# Nanobody replacements against a bacterial carrier domain-containing protein

Our target was a carrier domain-containing protein from bacteria.

Target sequence: MDEFLTEMSEILEEDVTMSDELGRFESWDSLASLSVMAMADSKFGVRIGPQELNPAMTLDQLYTLIRSKKAS

Starting nanobody, numbered sequentially along its chain: EVQLVESGGGLVQAGGSLRLSCAASGFTRPIDFMDWYRQAPGKQRVVVASISNLGSTVYSNSVKGRFTISRDNAKNTVYLQMNSLKPEDTAVYYCAAELDTDSFSDLVLYWGQGTQVTVSS

Folding the sequences together gives this model.
């Protein structure tokens, strides 16, 4: 979890919490979403499609999605 | 001593409903994720649904819209409401508890004994 928040903070360029929604960050755009997908692949070994990301997701929901894919 | 105890399994006709419960005890810190897995005869155990300690949920595509995972943090219990059951949902259902670590890939997983769900056509 702590490493996930560190990576997301780097992508979003500010401090983040698990309760933050992606769409509340001014840095959230198509490049940030690509960076999230790349981070999921490189750090967790999971594939996240663009249709699985949206601005209403919290970081907790995103992390839960990543963890569910890795547990399979 | 860590324990996960599932209950609520049984035999049900297709289209029916069941509610599974899993009570966790012996944990000395909050459980980061509670999950339901299932294992059909001759197949591998696969995740069905996950819920975080903040309440975020994820479901496998095969159960979306039919199953609902929920958790009662005060009782350290996770539930799986299973509606519109199909014969292909027949499996042993396992509760799992995940304790996150500081490492990306390291999870500590604890398993329950499993509860049988049988859906007749």
């Amino acid at each position: 979890m702590d490493e996930f928040l560190t990576e997301m903070s780097e992508i979003l360029e500010e401090d983040v919490t698990m309760s933050d929604e992606l769409g509340r960050f001014e840095s959230w755009d198509s490049l940030a979403s690509l960076s999230v997908m790349a981070m999921a692949d490189s750090k967790f070994g999971v594939r996240i499609g663009p249709q699985e990301l949206n601005p209403a997701m919290t970081l907790d929901q995103l992390y839960t999605l990543i963890r569910s894919k890795k547990a399979s | 001593e860590v324990q996960l105890v599932e209950s609520g399994g049984g035999l049900v006709q297709a289209g029916g409903s069941l509610r599974l419960s899993c009570a966790a005890s012996g944990f000395t810190r909050p459980i980061d994720f509670m999950d339901w897995y299932r294992q059909a005869p001759g197949k591998q155990r696969v995740v069905v649904a996950s819920i975080s300690n903040l309440g975020s949920t994820v479901y496998s595509n095969s159960v979306k819209g039919r199953f609902t995972i929920s958790r009662d943090n005060a009782k350290n219990t996770v539930y799986l409401q299973m509606n519109s059951l199909k014969p292909e949902d027949t499996a042993v259902y396992y509760c799992a508890a995940e304790l996150d670590t500081d490492s990306f890939s390291d999870l500590v997983l604890y398993w329950g004994q499993g509860t049988q769900v049988t859906v007749s056509s």

All structures and binding outcomes here were predicted by a model, and none was measured.

## Round 1: Leu54Asp and Ser103Arg

We began with Leu54Asp and Ser103Arg. The nanobody's Leu54, in CDR2, rested against target Asp60, while its Ser103, in CDR3, grazed target Glu3. The predicted call was reduced binding, so the starting design stayed.

No reliable pose emerged. One plausible reason was that the new aspartate put a negative charge beside the target's acidic Asp60.

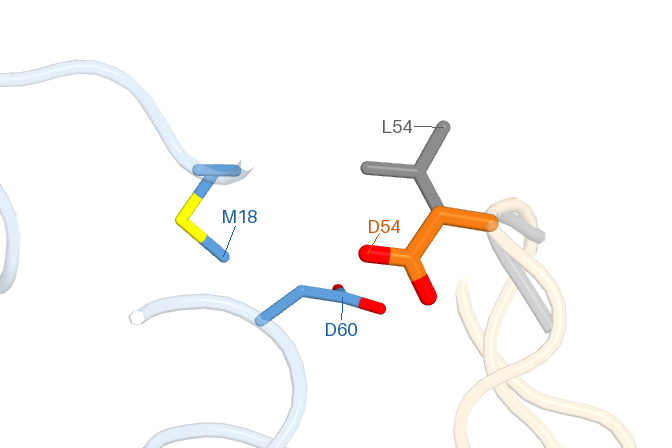
Leu54Asp laid onto the earlier pose near target Met18 and Asp60, with the old side chain gray, the new one orange and target residues blue. Here and below, any dashes link polar atoms that lie close in one sampled model; the text counts only contacts that most of the models share.

## Round 2: Glu98Ser, Thr101Ala and Phe104Leu

These replacements all sat in CDR3. Glu98 had no steady partner, Thr101 brushed target Met1, and Phe104 lay against target Glu3, Glu7, Lys43 and Phe44. The predicted affinity exceeded that of the best design so far, and all three were carried forward.

Ser98 hydrogen-bonded to target Arg67, whose salt bridge moved from binder Asp100 to binder Asp35. Ala101 and its neighbour Asp102 paired backbone to backbone with the target's N-terminus, and Leu104 settled against target Phe44, Tyr63, Arg67 and Lys70. That largely nonpolar contact probably suited leucine, though no single replacement could claim the gain.

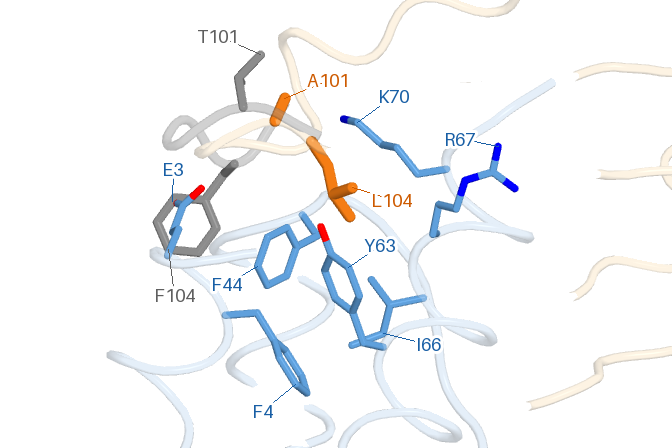
Phe104Leu and Thr101Ala, with target residues including Glu3, Phe44, Tyr63 and Arg67.

## Round 3: Asp32Glu and Ala101Trp

Binder Asp32, in CDR1, had no lasting contact, and Ala101 held target Met1 through its backbone. With the best design so far as the baseline, Asp32Glu and Ala101Trp raised predicted affinity, and both were kept.

Trp101 preserved the backbone bond and laid its ring against target Phe44, Arg67 and Lys70, taking over Phe44 from binder Leu104. Glu32 only just reached target Met1. The added packing may have helped, but the two effects were not separated.

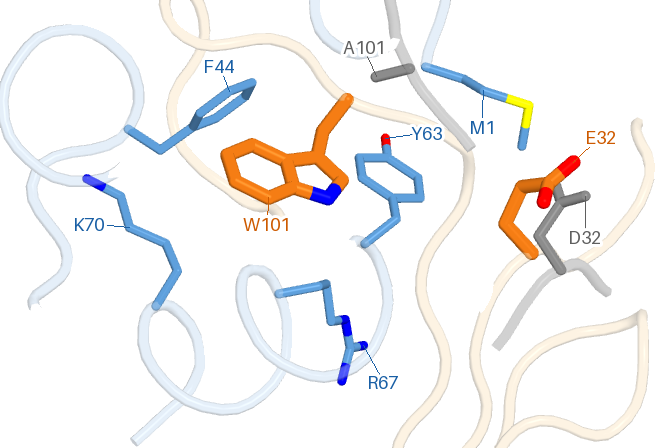
Ala101Trp and Asp32Glu with target Met1, Phe44, Tyr63, Arg67 and Lys70.

## Round 4: Ser56Asp and Asp102Ile

In CDR2, Ser56 hydrogen-bonded to target Asp60 and the backbone of Gln61. In CDR3, Asp102 sat near the like charge of target Glu3. The prediction placed the pair of replacements far below the best design so far.

The model could not settle on a pose. An aspartate at 56 would lose the hydroxyl donor and face another acid, which could have outweighed any relief of repulsion at 102.

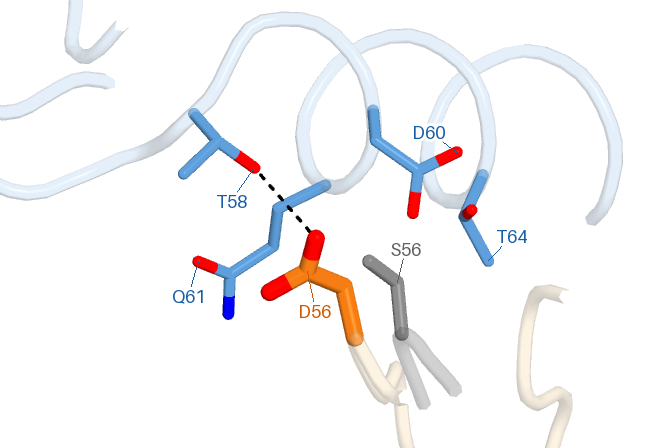
Ser56Asp with target Thr58, Asp60, Gln61 and Thr64.

## Round 5: Val58Asp, Asp100Lys and Trp101Asp

Binder Val58, in CDR2, lay on the target helix at Thr64, Leu65 and Ser68. Asp100 hydrogen-bonded to target Met1 and Tyr63, and Trp101 covered target Phe44, Arg67 and Lys70. With all three replaced, binding dropped sharply, according to the model.

There was no dependable pose to inspect. Putting charges into two hydrophobic contacts was a likely cost, as was reversing the charge at 100.

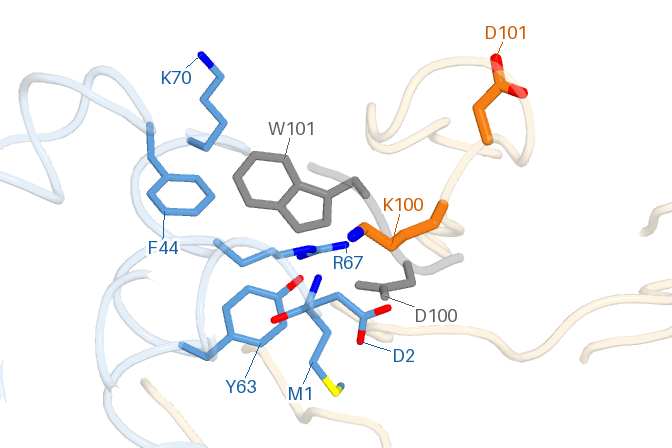
Trp101Asp and Asp100Lys laid onto the earlier pose, near target Met1, Phe44, Tyr63 and Arg67.

## Round 6: Ser98Glu and Trp101Thr

Here two starting residues returned, replacing Ser98, which bonded to target Arg67, and Trp101, which leaned on target Phe44, Arg67 and Lys70. The predicted call was greatly reduced binding.

The binder's placement was uncertain. The lost ring may have mattered, or the longer glutamate may have fitted poorly beside the arginine; this round could not tell us which.

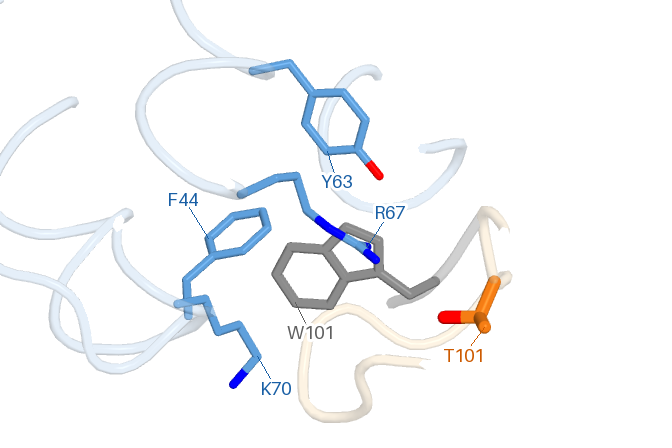
Trp101Thr with target Phe44, Tyr63, Arg67 and Lys70.

## Round 7: Phe33Ser, Asp100Tyr and Leu109Ile

Phe33, in CDR1, pressed against target Tyr63, Thr64 and Arg67. In CDR3, Asp100 bonded to target Met1 and Tyr63, and Leu109 skimmed target Arg67. The predicted affinity after these replacements trailed far behind that of the best design so far.

No trustworthy complex formed. Serine was presumably too small to cover the helix as phenylalanine had, and a bulky tyrosine may have disturbed the bonds at 100.

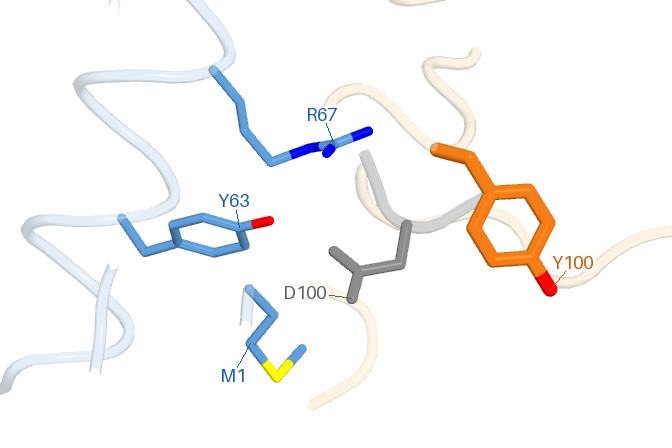
Asp100Tyr with target Met1, Tyr63 and Arg67.

## Round 8: Asp35Glu, Ser56Asn and Ser98Gly

Binder Asp35, in CDR1, and Ser98 both held target Arg67, while binder Ser56 held target Asp60 and Gln61. Relative to the best design so far, the replacements lowered predicted affinity steeply.

The pose was unresolved. Glutamate kept the charge and asparagine stayed polar, but each was longer than its predecessor, so these bonds may have depended on exact reach.

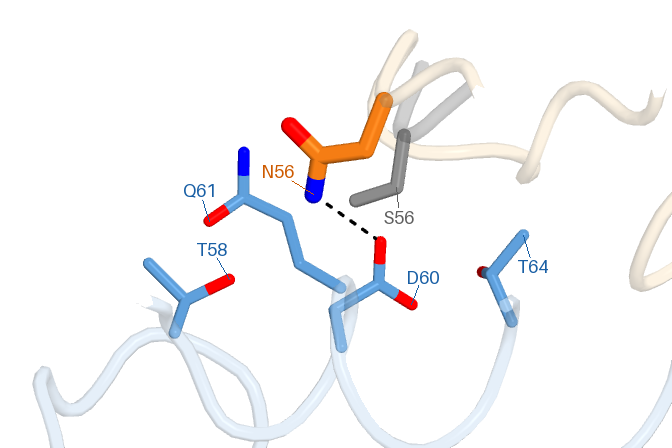
Ser56Asn with target Thr58, Asp60, Gln61 and Thr64.

## Round 9: Phe33Tyr and Val58Tyr

Tyrosine replaced two binder residues on the target helix: Phe33, over Tyr63, Thr64 and Arg67, and Val58, over Thr64, Leu65 and Ser68. The model placed this variant far below the best design so far.

Tyr33 kept its packing and added a hydrogen bond to target Thr64, but Tyr58 lost touch with that threonine. Binder Tyr37 and Asp100 also lost their bonds to the target backbone. The extra bulk probably nudged the surfaces out of register.

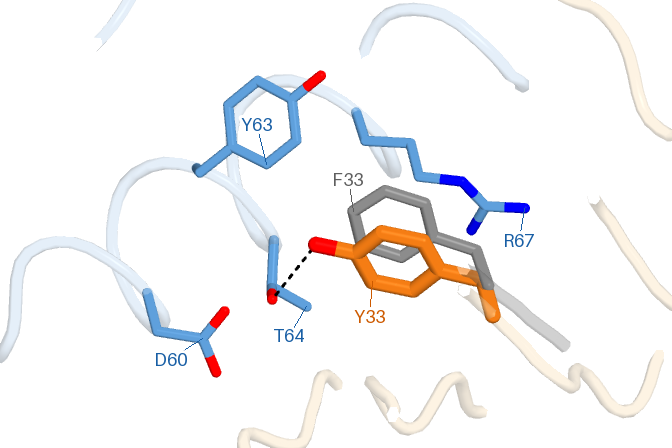
Phe33Tyr with target Asp60, Tyr63, Thr64 and Arg67.

## Round 10: Phe33Leu, Ser52Asp and Leu104Gln

Binder Phe33 covered the target helix, Ser52 in CDR2 hydrogen-bonded to target Asp60, and Leu104 by now only brushed target Glu3. When these replacements were tried, modelled binding fell a long way.

Without a credible pose, we could only infer why. Asp52 would confront the target's Asp60 with a like charge, and leucine at 33 lacked the broad aromatic face.

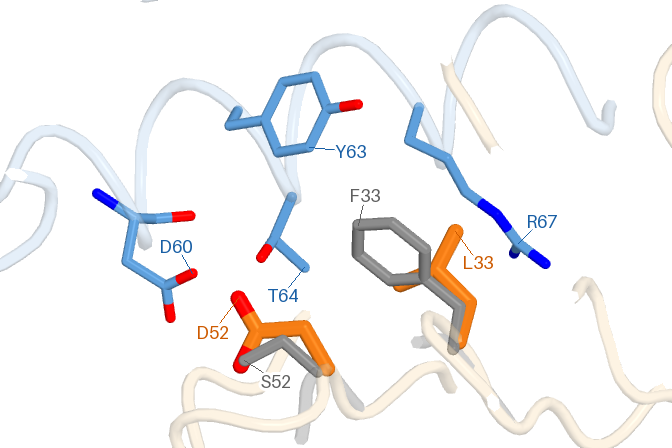
Phe33Leu and Ser52Asp laid onto the earlier pose, with target Asp60, Tyr63, Thr64 and Arg67.

## Round 11: Ser50Tyr, Ser52His and Ser103Gln

Three binder serines grew larger. Ser50, in CDR2, lightly touched target Arg67 and Ser68; Ser52 bonded to target Asp60; and Ser103 bonded to target Glu3 and the Lys43 backbone. The predicted call was much weaker binding.

No convincing arrangement appeared. The small hydroxyls had probably allowed a close approach that larger side chains obstructed.

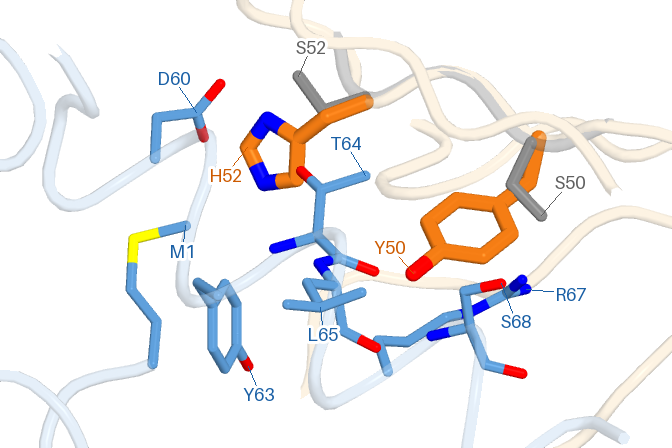
Ser50Tyr and Ser52His laid onto the earlier pose, near target Asp60, Thr64, Arg67 and Ser68.

## Round 12: Ser52Leu, Ser56Leu and Val58Gln

In CDR2, Ser52 and Ser56 shared target Asp60 as a partner, and Val58 sat against target Thr64, Leu65 and Ser68. The computed affinity with these replacements fell far short of that of the best design so far.

The model found no firm pose. Leucine side chains could not hydrogen-bond to the aspartate, and glutamine brought a polar group to a packing site, so both matches were probably spoiled.

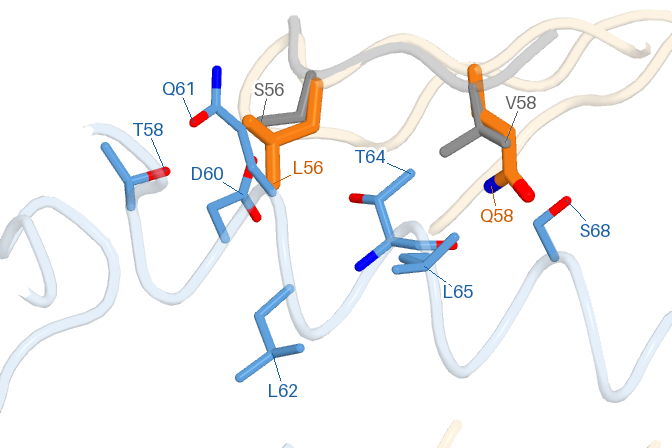
Val58Gln and Ser56Leu laid onto the earlier pose, near target Asp60, Gln61, Thr64 and Leu65.

## Round 13: Leu54Gln, Ser56Asn and Asp100Val

Binder Leu54 and Ser56 both met target Asp60, while binder Asp100 bonded to target Met1 and Tyr63. Against the best design so far, these replacements greatly lowered predicted affinity.

Again the pose was doubtful. Valine's side chain could accept no hydrogen bonds, and asparagine at 56 had now appeared in two large losses, though never alone.

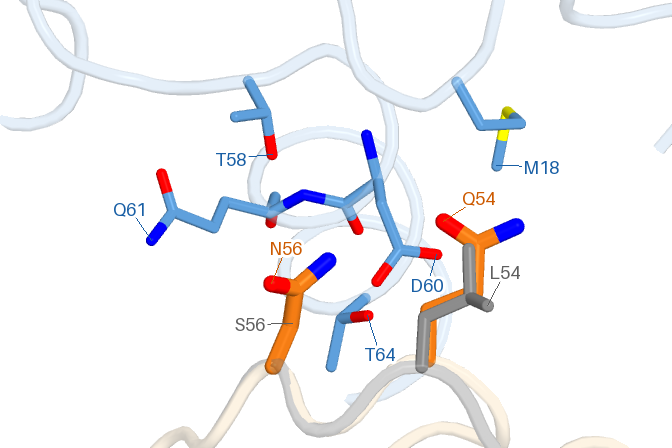
Ser56Asn and Leu54Gln laid onto the earlier pose, near target Met18, Asp60 and Gln61.

## Round 14: Leu107Glu and Leu109Phe

Further along CDR3, Leu107 rested on target Lys70 and Ala71, and Leu109 grazed target Arg67. The prediction put these replacements below the best design so far, which remained the one from round 3.

Glu107 formed a salt bridge with target Arg67, while Phe109 still hardly reached it. Binder Tyr37 lost its bond to target Ala71, and binder Val58 slipped off target Leu65. Those losses may have outweighed the new charge pair.

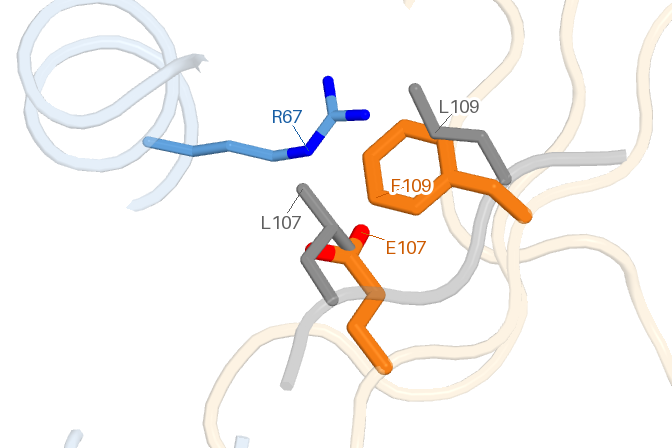
Leu107Glu and Leu109Phe with target Arg67, the old binder laid onto the new pose.

## Round 15: Trp101Ala and Leu107Glu

Binder Trp101 lay across target Phe44, Arg67 and Lys70, and binder Leu107 touched target Lys70 and Ala71. With Trp101Ala and Leu107Glu, binding rose greatly, according to the model, and both were carried forward.

Glu107 packed against target Arg67 and salt-bridged it. Ala101 kept its backbone bond, Asp102 regained its pairing with target Met1 and Glu3, and Leu104 returned to target Phe44, although binder Tyr37 again lost its bond. Removing the ring perhaps let the loop seat itself while using the new bridge. Glu107 had now featured in both a loss and a gain, so its neighbours seemed to matter.

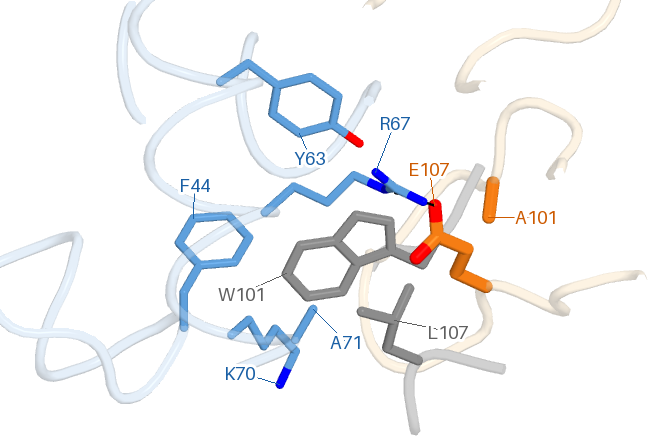
Trp101Ala and Leu107Glu with target Phe44, Tyr63, Arg67, Lys70 and Ala71.

## Round 16: Ser98Glu and Asp102Pro

Binder Ser98 hydrogen-bonded to target Arg67, and binder Asp102 paired with the backbone of target Met1 and Glu3, near the acidic Asp2. For these replacements, the predicted call was a large reduction in binding.

Pro102 still made backbone bonds to the target's N-terminus. Glu98 salt-bridged target Arg67, but binder Glu107 lost its own bridge and packing there. The two glutamates appeared to compete for one arginine.

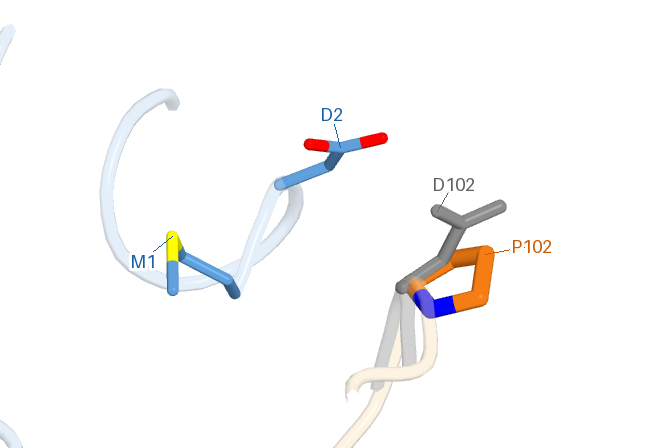
Asp102Pro with target Met1 and Asp2.

## Round 17: Asn53Arg and Ser98Glu

Asn53, in CDR2, had no consistent partner, and Ser98 held target Arg67. The predicted affinity conferred by these replacements lagged far behind that of the best design so far.

Arg53 found no partner either. Glu98 again bridged target Arg67, while binder Glu107 lost its packing there and binder Asp100 let go of target Met1. Together with rounds 2, 6 and 16, this suggested that glutamate crowded position 98 despite its complementary charge.

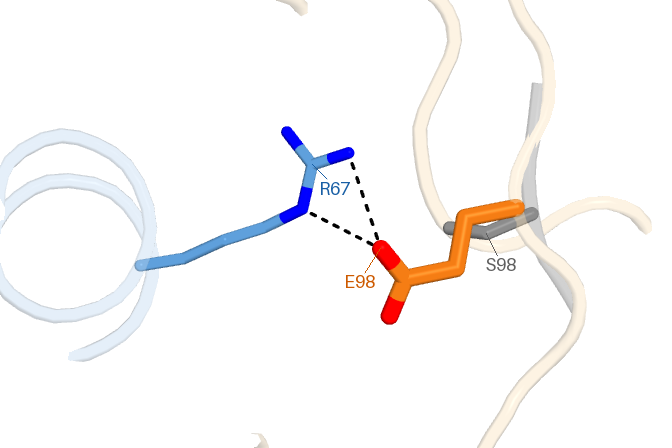
Ser98Glu with target Arg67.

## Round 18: Asp102Leu and Ser105Val

In CDR3, Asp102 ran along the backbone of target Met1 and Glu3, and Ser105 skimmed target Lys70. Compared with the best design so far, the replacements lowered predicted affinity severely.

Leu102 left that backbone for target Phe44, Tyr63, Ile66 and Arg67, while Val105 stayed peripheral. Binder Asp100 lost its bond to target Met1, and binder Val58 lost target Thr64. The leucine may have drawn the loop toward the hydrophobic patch at the expense of its pairing.

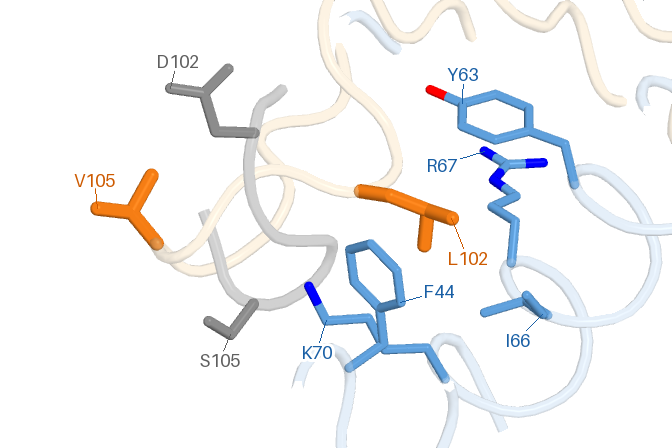
Asp102Leu and Ser105Val with target Phe44, Tyr63, Ile66, Arg67 and Lys70, the old binder laid onto the new pose.

## Round 19: Ser98Gly and Ala101Thr

Binder Ser98 bonded to target Arg67, and binder Ala101 to the backbone of target Met1. The model placed these replacements about level with the best design so far, and they were not adopted.

Gly98 gave up the arginine and binder Asp100 lost its bond to target Met1, but Thr101 kept the backbone pairing. Smallness at 98 may therefore have mattered more than the hydroxyl.

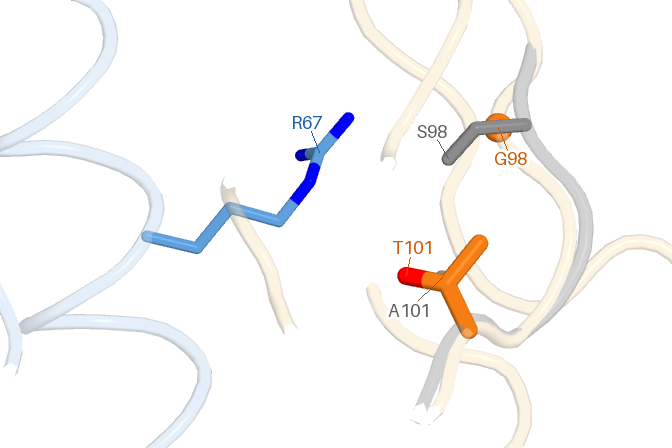
Ala101Thr and Ser98Gly with target Arg67.

## The resulting design: Asp32Glu, Glu98Ser, Thr101Ala, Phe104Leu and Leu107Glu

The overall best came from round 15. It was predicted to bind far better than the start, with a confidently modelled interface.

Final sequence: EVQLVESGGGLVQAGGSLRLSCAASGFTRPIEFMDWYRQAPGKQRVVVASISNLGSTVYSNSVKGRFTISRDNAKNTVYLQMNSLKPEDTAVYYCAASLDADSLSDEVLYWGQGTQVTVSS

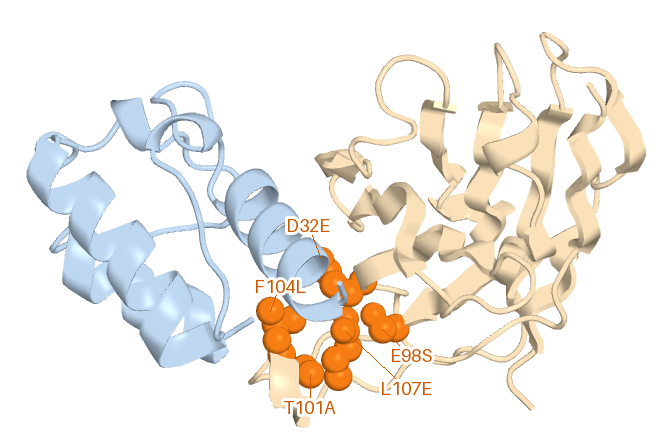
The whole final complex, with the target pale blue, the binder pale orange and side chains that differ from the start as orange spheres.

So what did this target want? Most evidence came from combined replacements, but the predictions favored small hydroxyls at binder 52 and 56 and leucine at 54 around target Asp60, with binder Phe33 and a compact Val58 on the helix. Around target Arg67, they favored acids at binder 35 and 107 and a small residue at 98. Along the target's N-terminus, they favored binder Asp100 and Ser103 flanking backbone pairing at 101 and 102, with a small side chain at 101 leaving target Phe44 to binder Leu104.

They disfavored designs with acids or bulk facing target Asp60, polar or large residues at binder 58, glutamate at 98, or hydrophobic replacements at 102. Above all, they favored new contacts that left this arrangement intact.